The binder covers a surface of the Holliday junction resolvase RuvX from Candidatus Peregrinibacteria that is built around an exposed β-strand, with helices on one side and loops on the other, including the tail at the C-terminus. Every structure described here is a computed model, and every binding outcome is likewise a computed prediction; nothing was measured.

Target, RuvX: MNILALDIGLRRTGISYGETKSGIVIALDTMQHTTPEELSEQVKIIVKSKKIDHVIIGLPLLPSGLEGEQVSLVKAAAKMIENESGLTPEFLDERYTTKIHFSARGSDPDATAACALLTVWLDRKNAIDI

Binder, starting design: MSRLERALRRAIRRFARRNGLSEAEEERLRRSIGYIRRGNMYLFLIPDTDPDGRPLSIAAAFALADLLKEAVEEARQ

This is the structural model for those sequences.
Amino acid sequence: MNILALDIGLRRTGISYGETKSGIVIALDTMQHTTPEELSEQVKIIVKSKKIDHVIIGLPLLPSGLEGEQVSLVKAAAKMIENESGLTPEFLDERYTTKIHFSARGSDPDATAACALLTVWLDRKNAIDI
Amino acid sequence: MSRLERALRRAIRRFARRNGLSEAEEERLRRSIGYIRRGNMYLFLIPDTDPDGRPLSIAAAFALADLLKEAVEEARQ
């Protein structure tokens, strides 16, 4: 199973890619400045080239748990991704992800939000398998 | 040096040769790539810029990712 996780921002999107068969997760900490249209096209290319089976998108709820303006942007981008790729993205609440620290990047706690999303999703899948 | 670290160095050198990086640029790239082992998973961080500070294209980032994946598979044998 090949999984793509996205941390969608206004001008940058964090990307993580995982293969359950190989047990490998790749974090592309930040990719570049994108518009929603450019993002959906890049995701379409990734989905095709990496044969992605499932897309995960972080849901940036306010600390209160309410939906702010960022959630509206993320949902709009997710709809474009669904239309272009044919995959229905799964949303994960970003408040429950554990930060991942890579030694090569120093102590930046926010470097890998997309990787954290994918890791949470994979842990849930493993907890179901007996 | 571990088997994984030797395999990773070979993968990074292969990427550097394909992209015309100098030895100094290759070494900066190598130091910028972090990884963590979590159970049976390897988590890699690929930098968003090349050694010269220019944006790394998504195609180049995935090409590096494929070489890192091959290194892990090689080290497991």

In the starting model, the binder's second strand lay along the target strand G23 to L28, with backbone hydrogen bonds from binder residues Y42, F44 and I46. Binder L43 reached a pocket formed by target residues V25, I100, F102 and C115. The binder's third helix ran alongside, where D66 and K69 formed salt bridges with target K50 and E19. Replacements were tried one set at a time on the best design so far, called the parent; the starting design was the first parent.

In trial 1, predicted affinity for the L45F/A61I/A65L/V72I variant went down. Binder F45 still packed against target F102, I61 touched L28 as lightly as alanine had, and I72 kept its contact with I24. L65 added Y17 to the existing contact with I26. These contacts do not explain the loss, and the four replacements were not separated. The parent was unchanged.

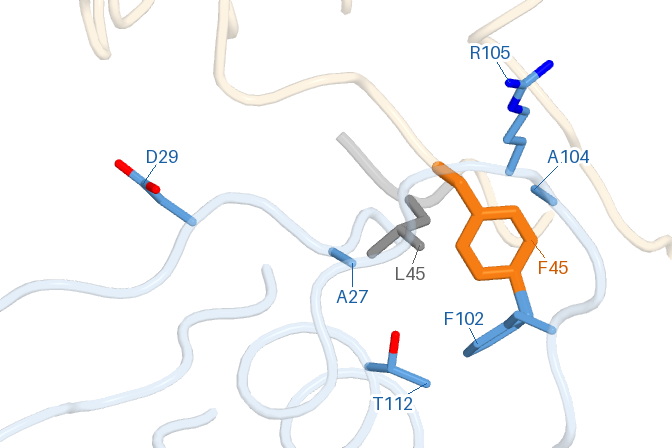
Close-up of binder L45F near target F102, A104 and R105, with the old side chain in gray, the new one in orange and the target's residues in blue. The close-ups each come from a single predicted structure, whose polar contacts are dashed; the discussion ignores those that don't recur across predictions.

In trial 2, the predicted outcome of A61K was a large gain in binding to the target. Binder A61, on the third helix, had made only slight contact with target L28. K61 packed against L28 and D29, hydrogen-bonded through its side chain to the backbone of L28, and formed a salt bridge with D29. The likely reason is the new pairing of opposite charges. A61K was carried forward.

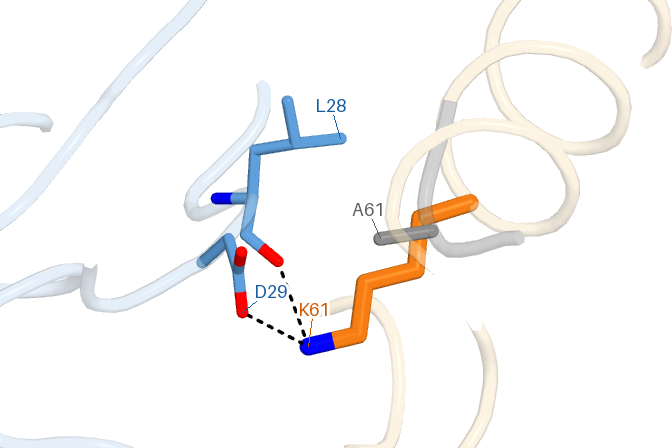
Close-up of binder A61K beside target L28 and D29.

In trial 3, the association of the binder carrying S32N/N40D/F44I/L68F with the target was predicted to be disfavored relative to the parent. N32 sat lightly against target A104, R105 and G106, D40 stayed at the margin of S22 and G23, and F68 scarcely met I24. I44 kept its contact with I24 and its backbone hydrogen bonds with V25 and A27. Nothing in these contacts singles out a cause, and the parent stood.

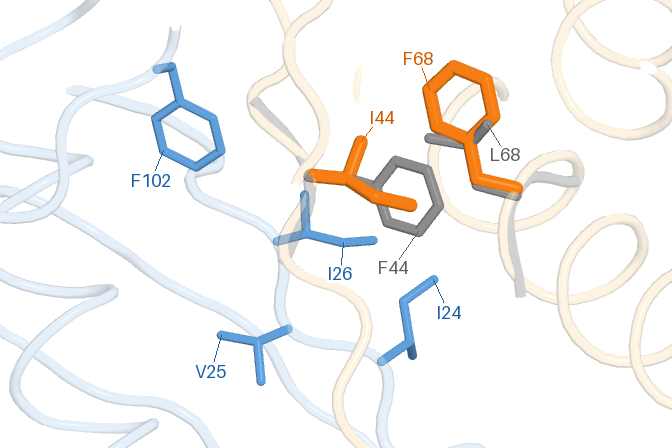
Close-up of binder F44I and L68F near target I24, V25, I26 and F102.

In trial 4, with R38V in the sequence, affinity was predicted to be lower. Binder R38, on the first strand, had packed against target T119 and formed a salt bridge with D123. V38 made no lasting contact with the target. An uncharged side chain cannot pair with an acid, which probably accounts for the loss. R38 was retained.

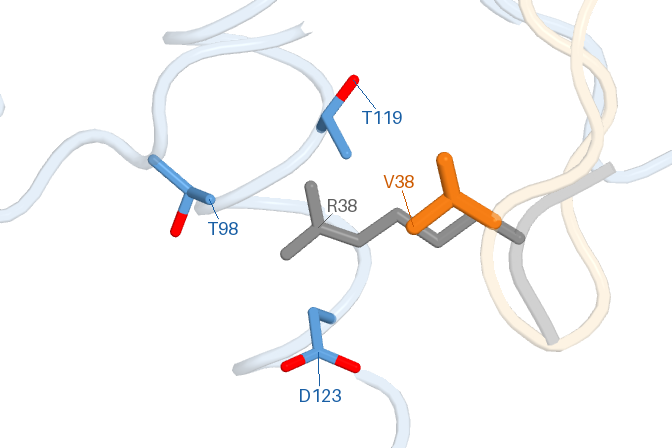
Close-up of binder R38V near target T98, T119 and D123.

In trial 5, N40R was predicted to make binding stronger. Binder N40, in the loop between the first two strands, had only grazed target S22 and G23. R40 packed against I128 and I130 in the target's C-terminal tail, and its side chain hydrogen-bonded to the backbone of both. The longer side chain probably helped by reaching the tail. N40R joined A61K in the parent.

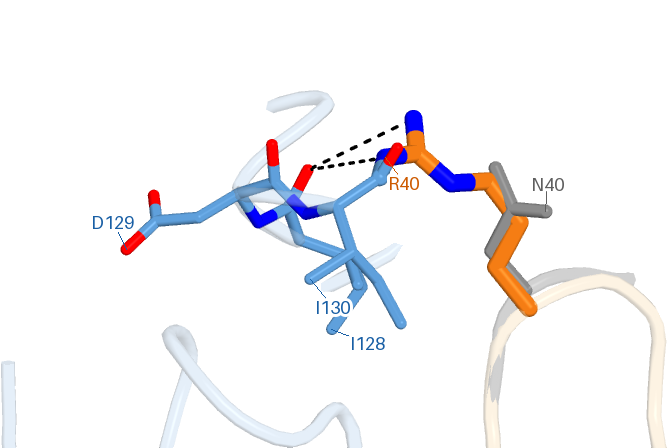
Close-up of binder N40R at target I128, D129 and I130.

In trial 6, predicted affinity for the Y35H/I36L/L43F/R76I variant went down. H35 and L36 kept the old contacts with target F102, and F43 still met V25, I100, F102, C115 and T119. I76 lost the arginine's contacts with S22 and I130. Backbone hydrogen bonds from binder R31 to R105 and from S32 to G106 also disappeared, which may have contributed, but the replacements were not tested apart. The parent did not change.

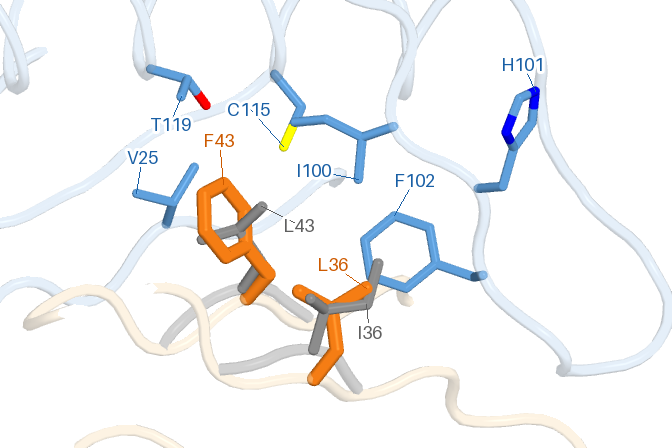
Close-up of binder L43F and I36L near target V25, I100, F102, C115 and T119.

In trial 7, the predicted outcome of S32M/I33V/I36M/D48S was a gain in binding to the target. M32 kept the backbone hydrogen bond with target G106 and added packing on R105 and G106. V33 still lay lightly by A104, and M36 still packed against F102. D48 had sat close to the acids D29 and D108; S48 instead hydrogen-bonded through its side chain to the backbone of S107. Relief of charge repulsion may have helped, though no single replacement can be credited. All four entered the parent.

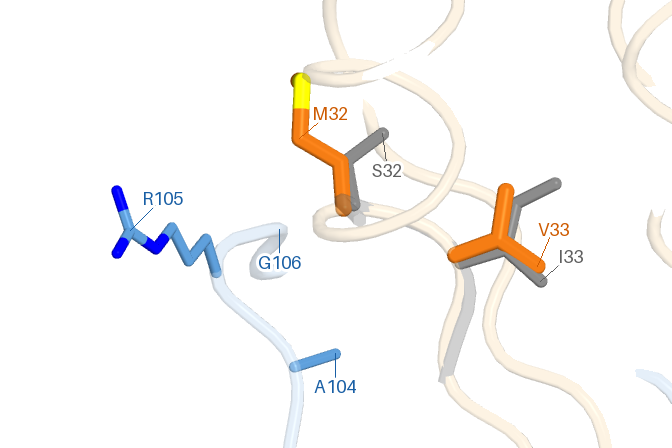
Close-up of binder S32M and I33V near target A104, R105 and G106.

In trial 8, the association of the binder carrying F44I with the target was predicted to be on par with the parent. In the middle of the second strand, I44 kept its backbone hydrogen bonds with target V25 and A27 and its packing on I26, but gave up I24. One hydrophobic side chain replaced another, which probably explains the small effect. F44 stayed.

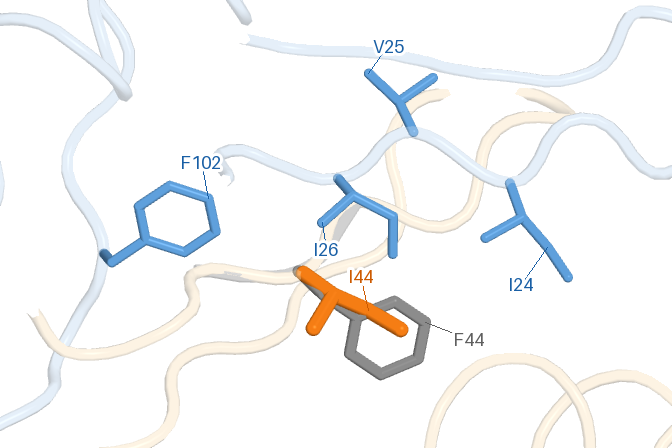
Close-up of binder F44I near target I24, V25, I26 and F102.

In trial 9, with I46D in the sequence, affinity was predicted to be far lower. Binder I46 had packed against target I26 and L28 and made a backbone hydrogen bond with A27. D46 lost all of these, lying loosely near G106, S107 and D108, and the whole binder shifted on the target. A charged side chain was probably a poor substitute at a hydrophobic contact. I46 was kept.

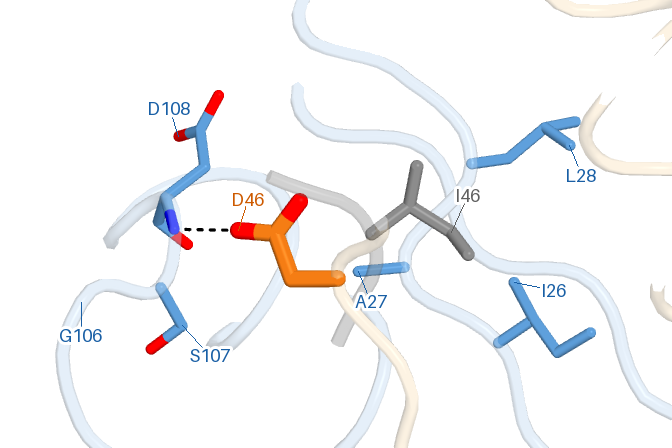
Close-up of binder I46D near target I26, A27, L28, S107 and D108.

In trial 10, R76N was predicted to make binding no different. Near the end of the third helix, binder R76 had packed on target S22 and hydrogen-bonded through its side chain to that residue's backbone. N76 made no lasting contact. The arginine's contact with S22 therefore seems to have contributed little. R76 remained in the parent.

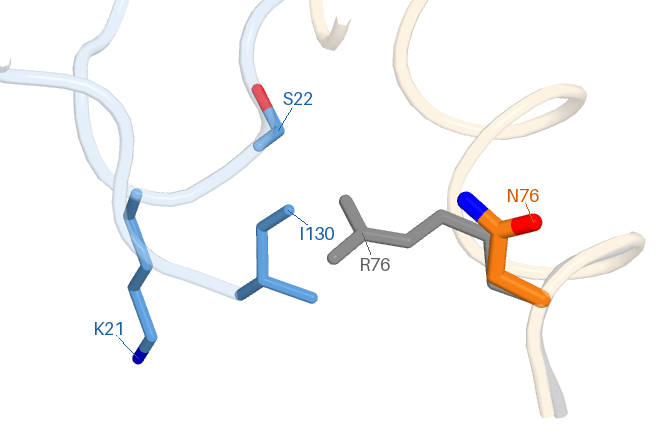
Close-up of binder R76N near target K21, S22 and I130.

In trial 11, predicted affinity for the L43R variant went down sharply. Binder L43 had packed against target V25, I100, F102, C115 and T119. R43 left that group, packing on L122, forming a salt bridge with D123 and hydrogen-bonding through its side chain to the backbone of G23, while the binder shifted position. The new charge pairing apparently did not repay the lost hydrophobic contact. L43 was kept.

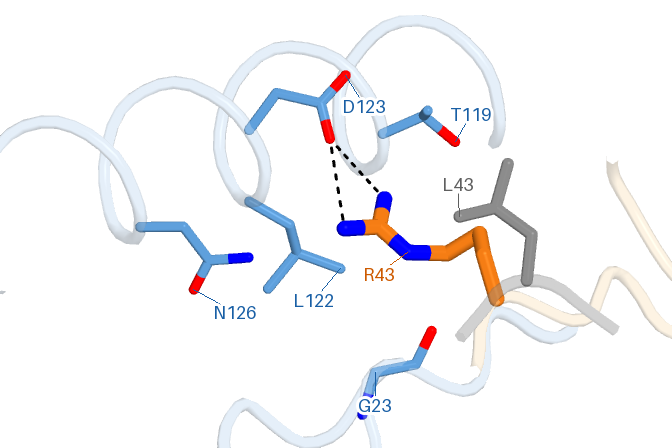
Close-up of binder L43R near target G23, T119, L122 and D123, with the old binder laid onto the new pose.

In trial 12, the predicted outcome of M36I/L43Q/L45D/I58Y was a large loss of binding to the target. I36 lost target F102. Q43 kept V25 and F102 and hydrogen-bonded to T119, but lost I100 and C115. D45 still packed on F102 and gained a hydrogen bond to S107, and Y58 gained one to D29. Polar groups placed among hydrophobic residues may have been costly, but the shares of the four cannot be divided. The parent held.

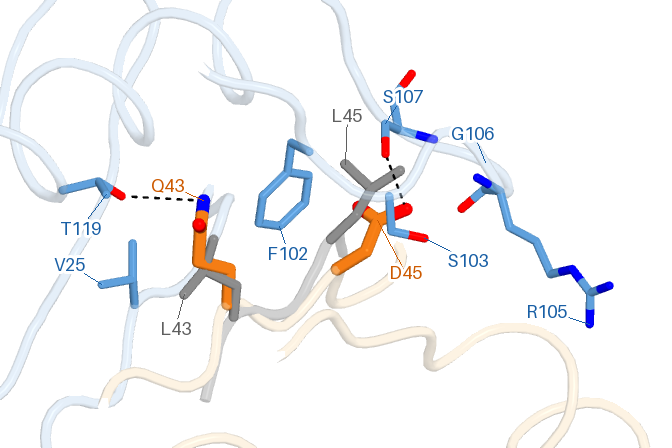
Close-up of binder L43Q and L45D near target V25, F102, S107 and T119.

In trial 13, the association of the binder carrying R40P with the target was predicted to be on par with the parent. R40 had packed against target I128 and I130; P40 kept only I128. That remaining hydrophobic contact may have been enough. R40 stayed.

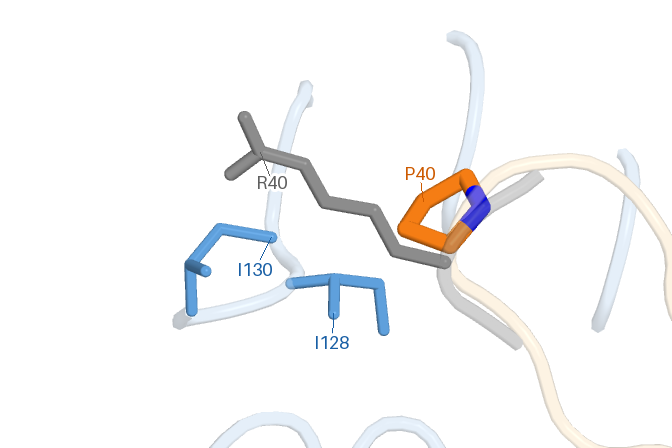
Close-up of binder R40P at target I128 and I130.

In trial 14, with R31K in the sequence, affinity was predicted to be unchanged. On the second helix, K31 kept the packing on target R105 and the backbone hydrogen bond with it. Both side chains are long and positively charged, which fits the lack of effect. R31 was retained.

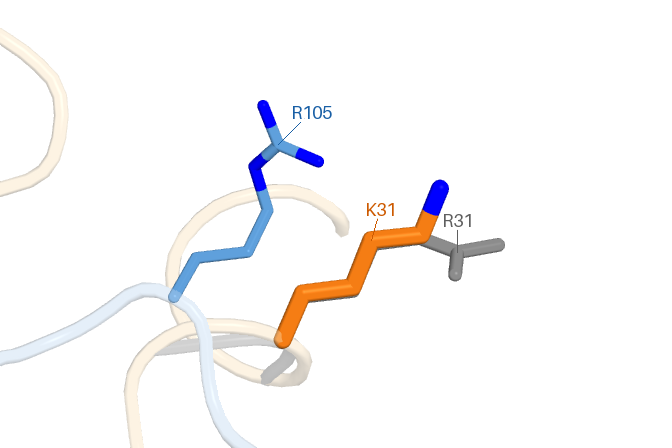
Close-up of binder R31K beside target R105.

In trial 15, F44S was predicted to make binding much weaker. S44 kept the backbone hydrogen bonds with target V25 and A27 but lost the packing on I24 and I26. The backbone bonds of R31 and M32 with R105 and G106 vanished too. A small polar side chain probably could not replace the hydrophobic contact that isoleucine had largely preserved here. F44 was kept.

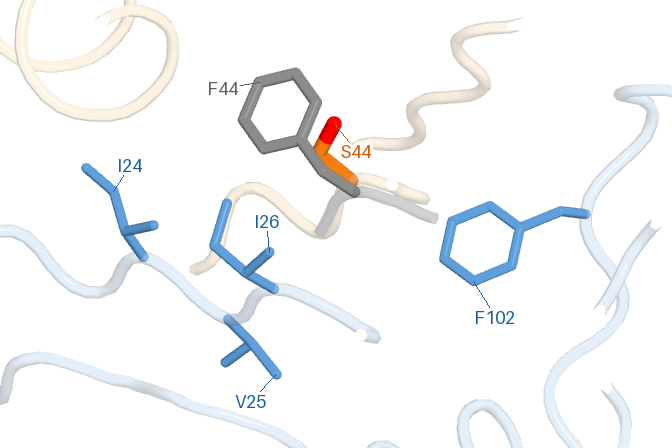
Close-up of binder F44S near target I24, V25 and I26.

In trial 16, predicted affinity for the M32G/R40T/S48D/K61A variant fell far below that of the parent. G32 lost the packing and backbone hydrogen bond at target G106, T40 no longer reached I128 or I130, D48 returned an acid to the vicinity of D29 and D108, and A61 lost the salt bridge with D29. Several favorable contacts went together, so the loss is plausible but cannot be apportioned. The parent was unchanged.

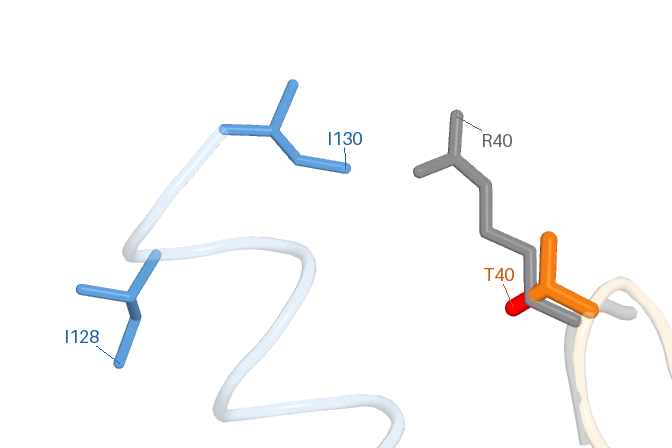
Close-up of binder R40T near target I128 and I130.

The overall best was therefore the parent from trial 7, carrying S32M/I33V/I36M/N40R/D48S/A61K and predicted to bind far better than the starting design.

Binder, best design: MSRLERALRRAIRRFARRNGLSEAEEERLRRMVGYMRRGRMYLFLIPSTDPDGRPLSIAAKFALADLLKEAVEEARQ

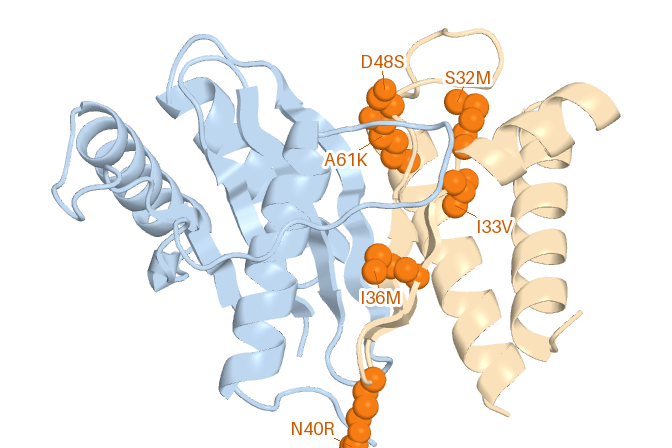
The whole final complex, with the target in pale blue, the binder in pale orange and the side chains that differ from the start as orange spheres.

For this target, the predictions favor a binder strand paired with G23 to L28 and hydrophobic side chains at its core. Position 44 accepted phenylalanine or isoleucine but not serine, and position 46 favored isoleucine over aspartate. Leucine suited position 43; arginine there was strongly disfavored, while phenylalanine and glutamine appeared only in losing combinations. Around this core, the clearest gain came from lysine at position 61, facing D29. Arginine at position 38 was favored over valine, near T119 and D123. At position 40, arginine improved on asparagine by reaching the C-terminal tail, and proline served about as well. Methionine at positions 32 and 36 and serine at 48 came in with a winning combination, so their separate worth remains uncertain; an acid at 48, close to D29 and D108, is best avoided on charge grounds. Positions 31 and 76 tolerated the single replacements tried, lysine and asparagine, and seem to offer freedom for other design needs.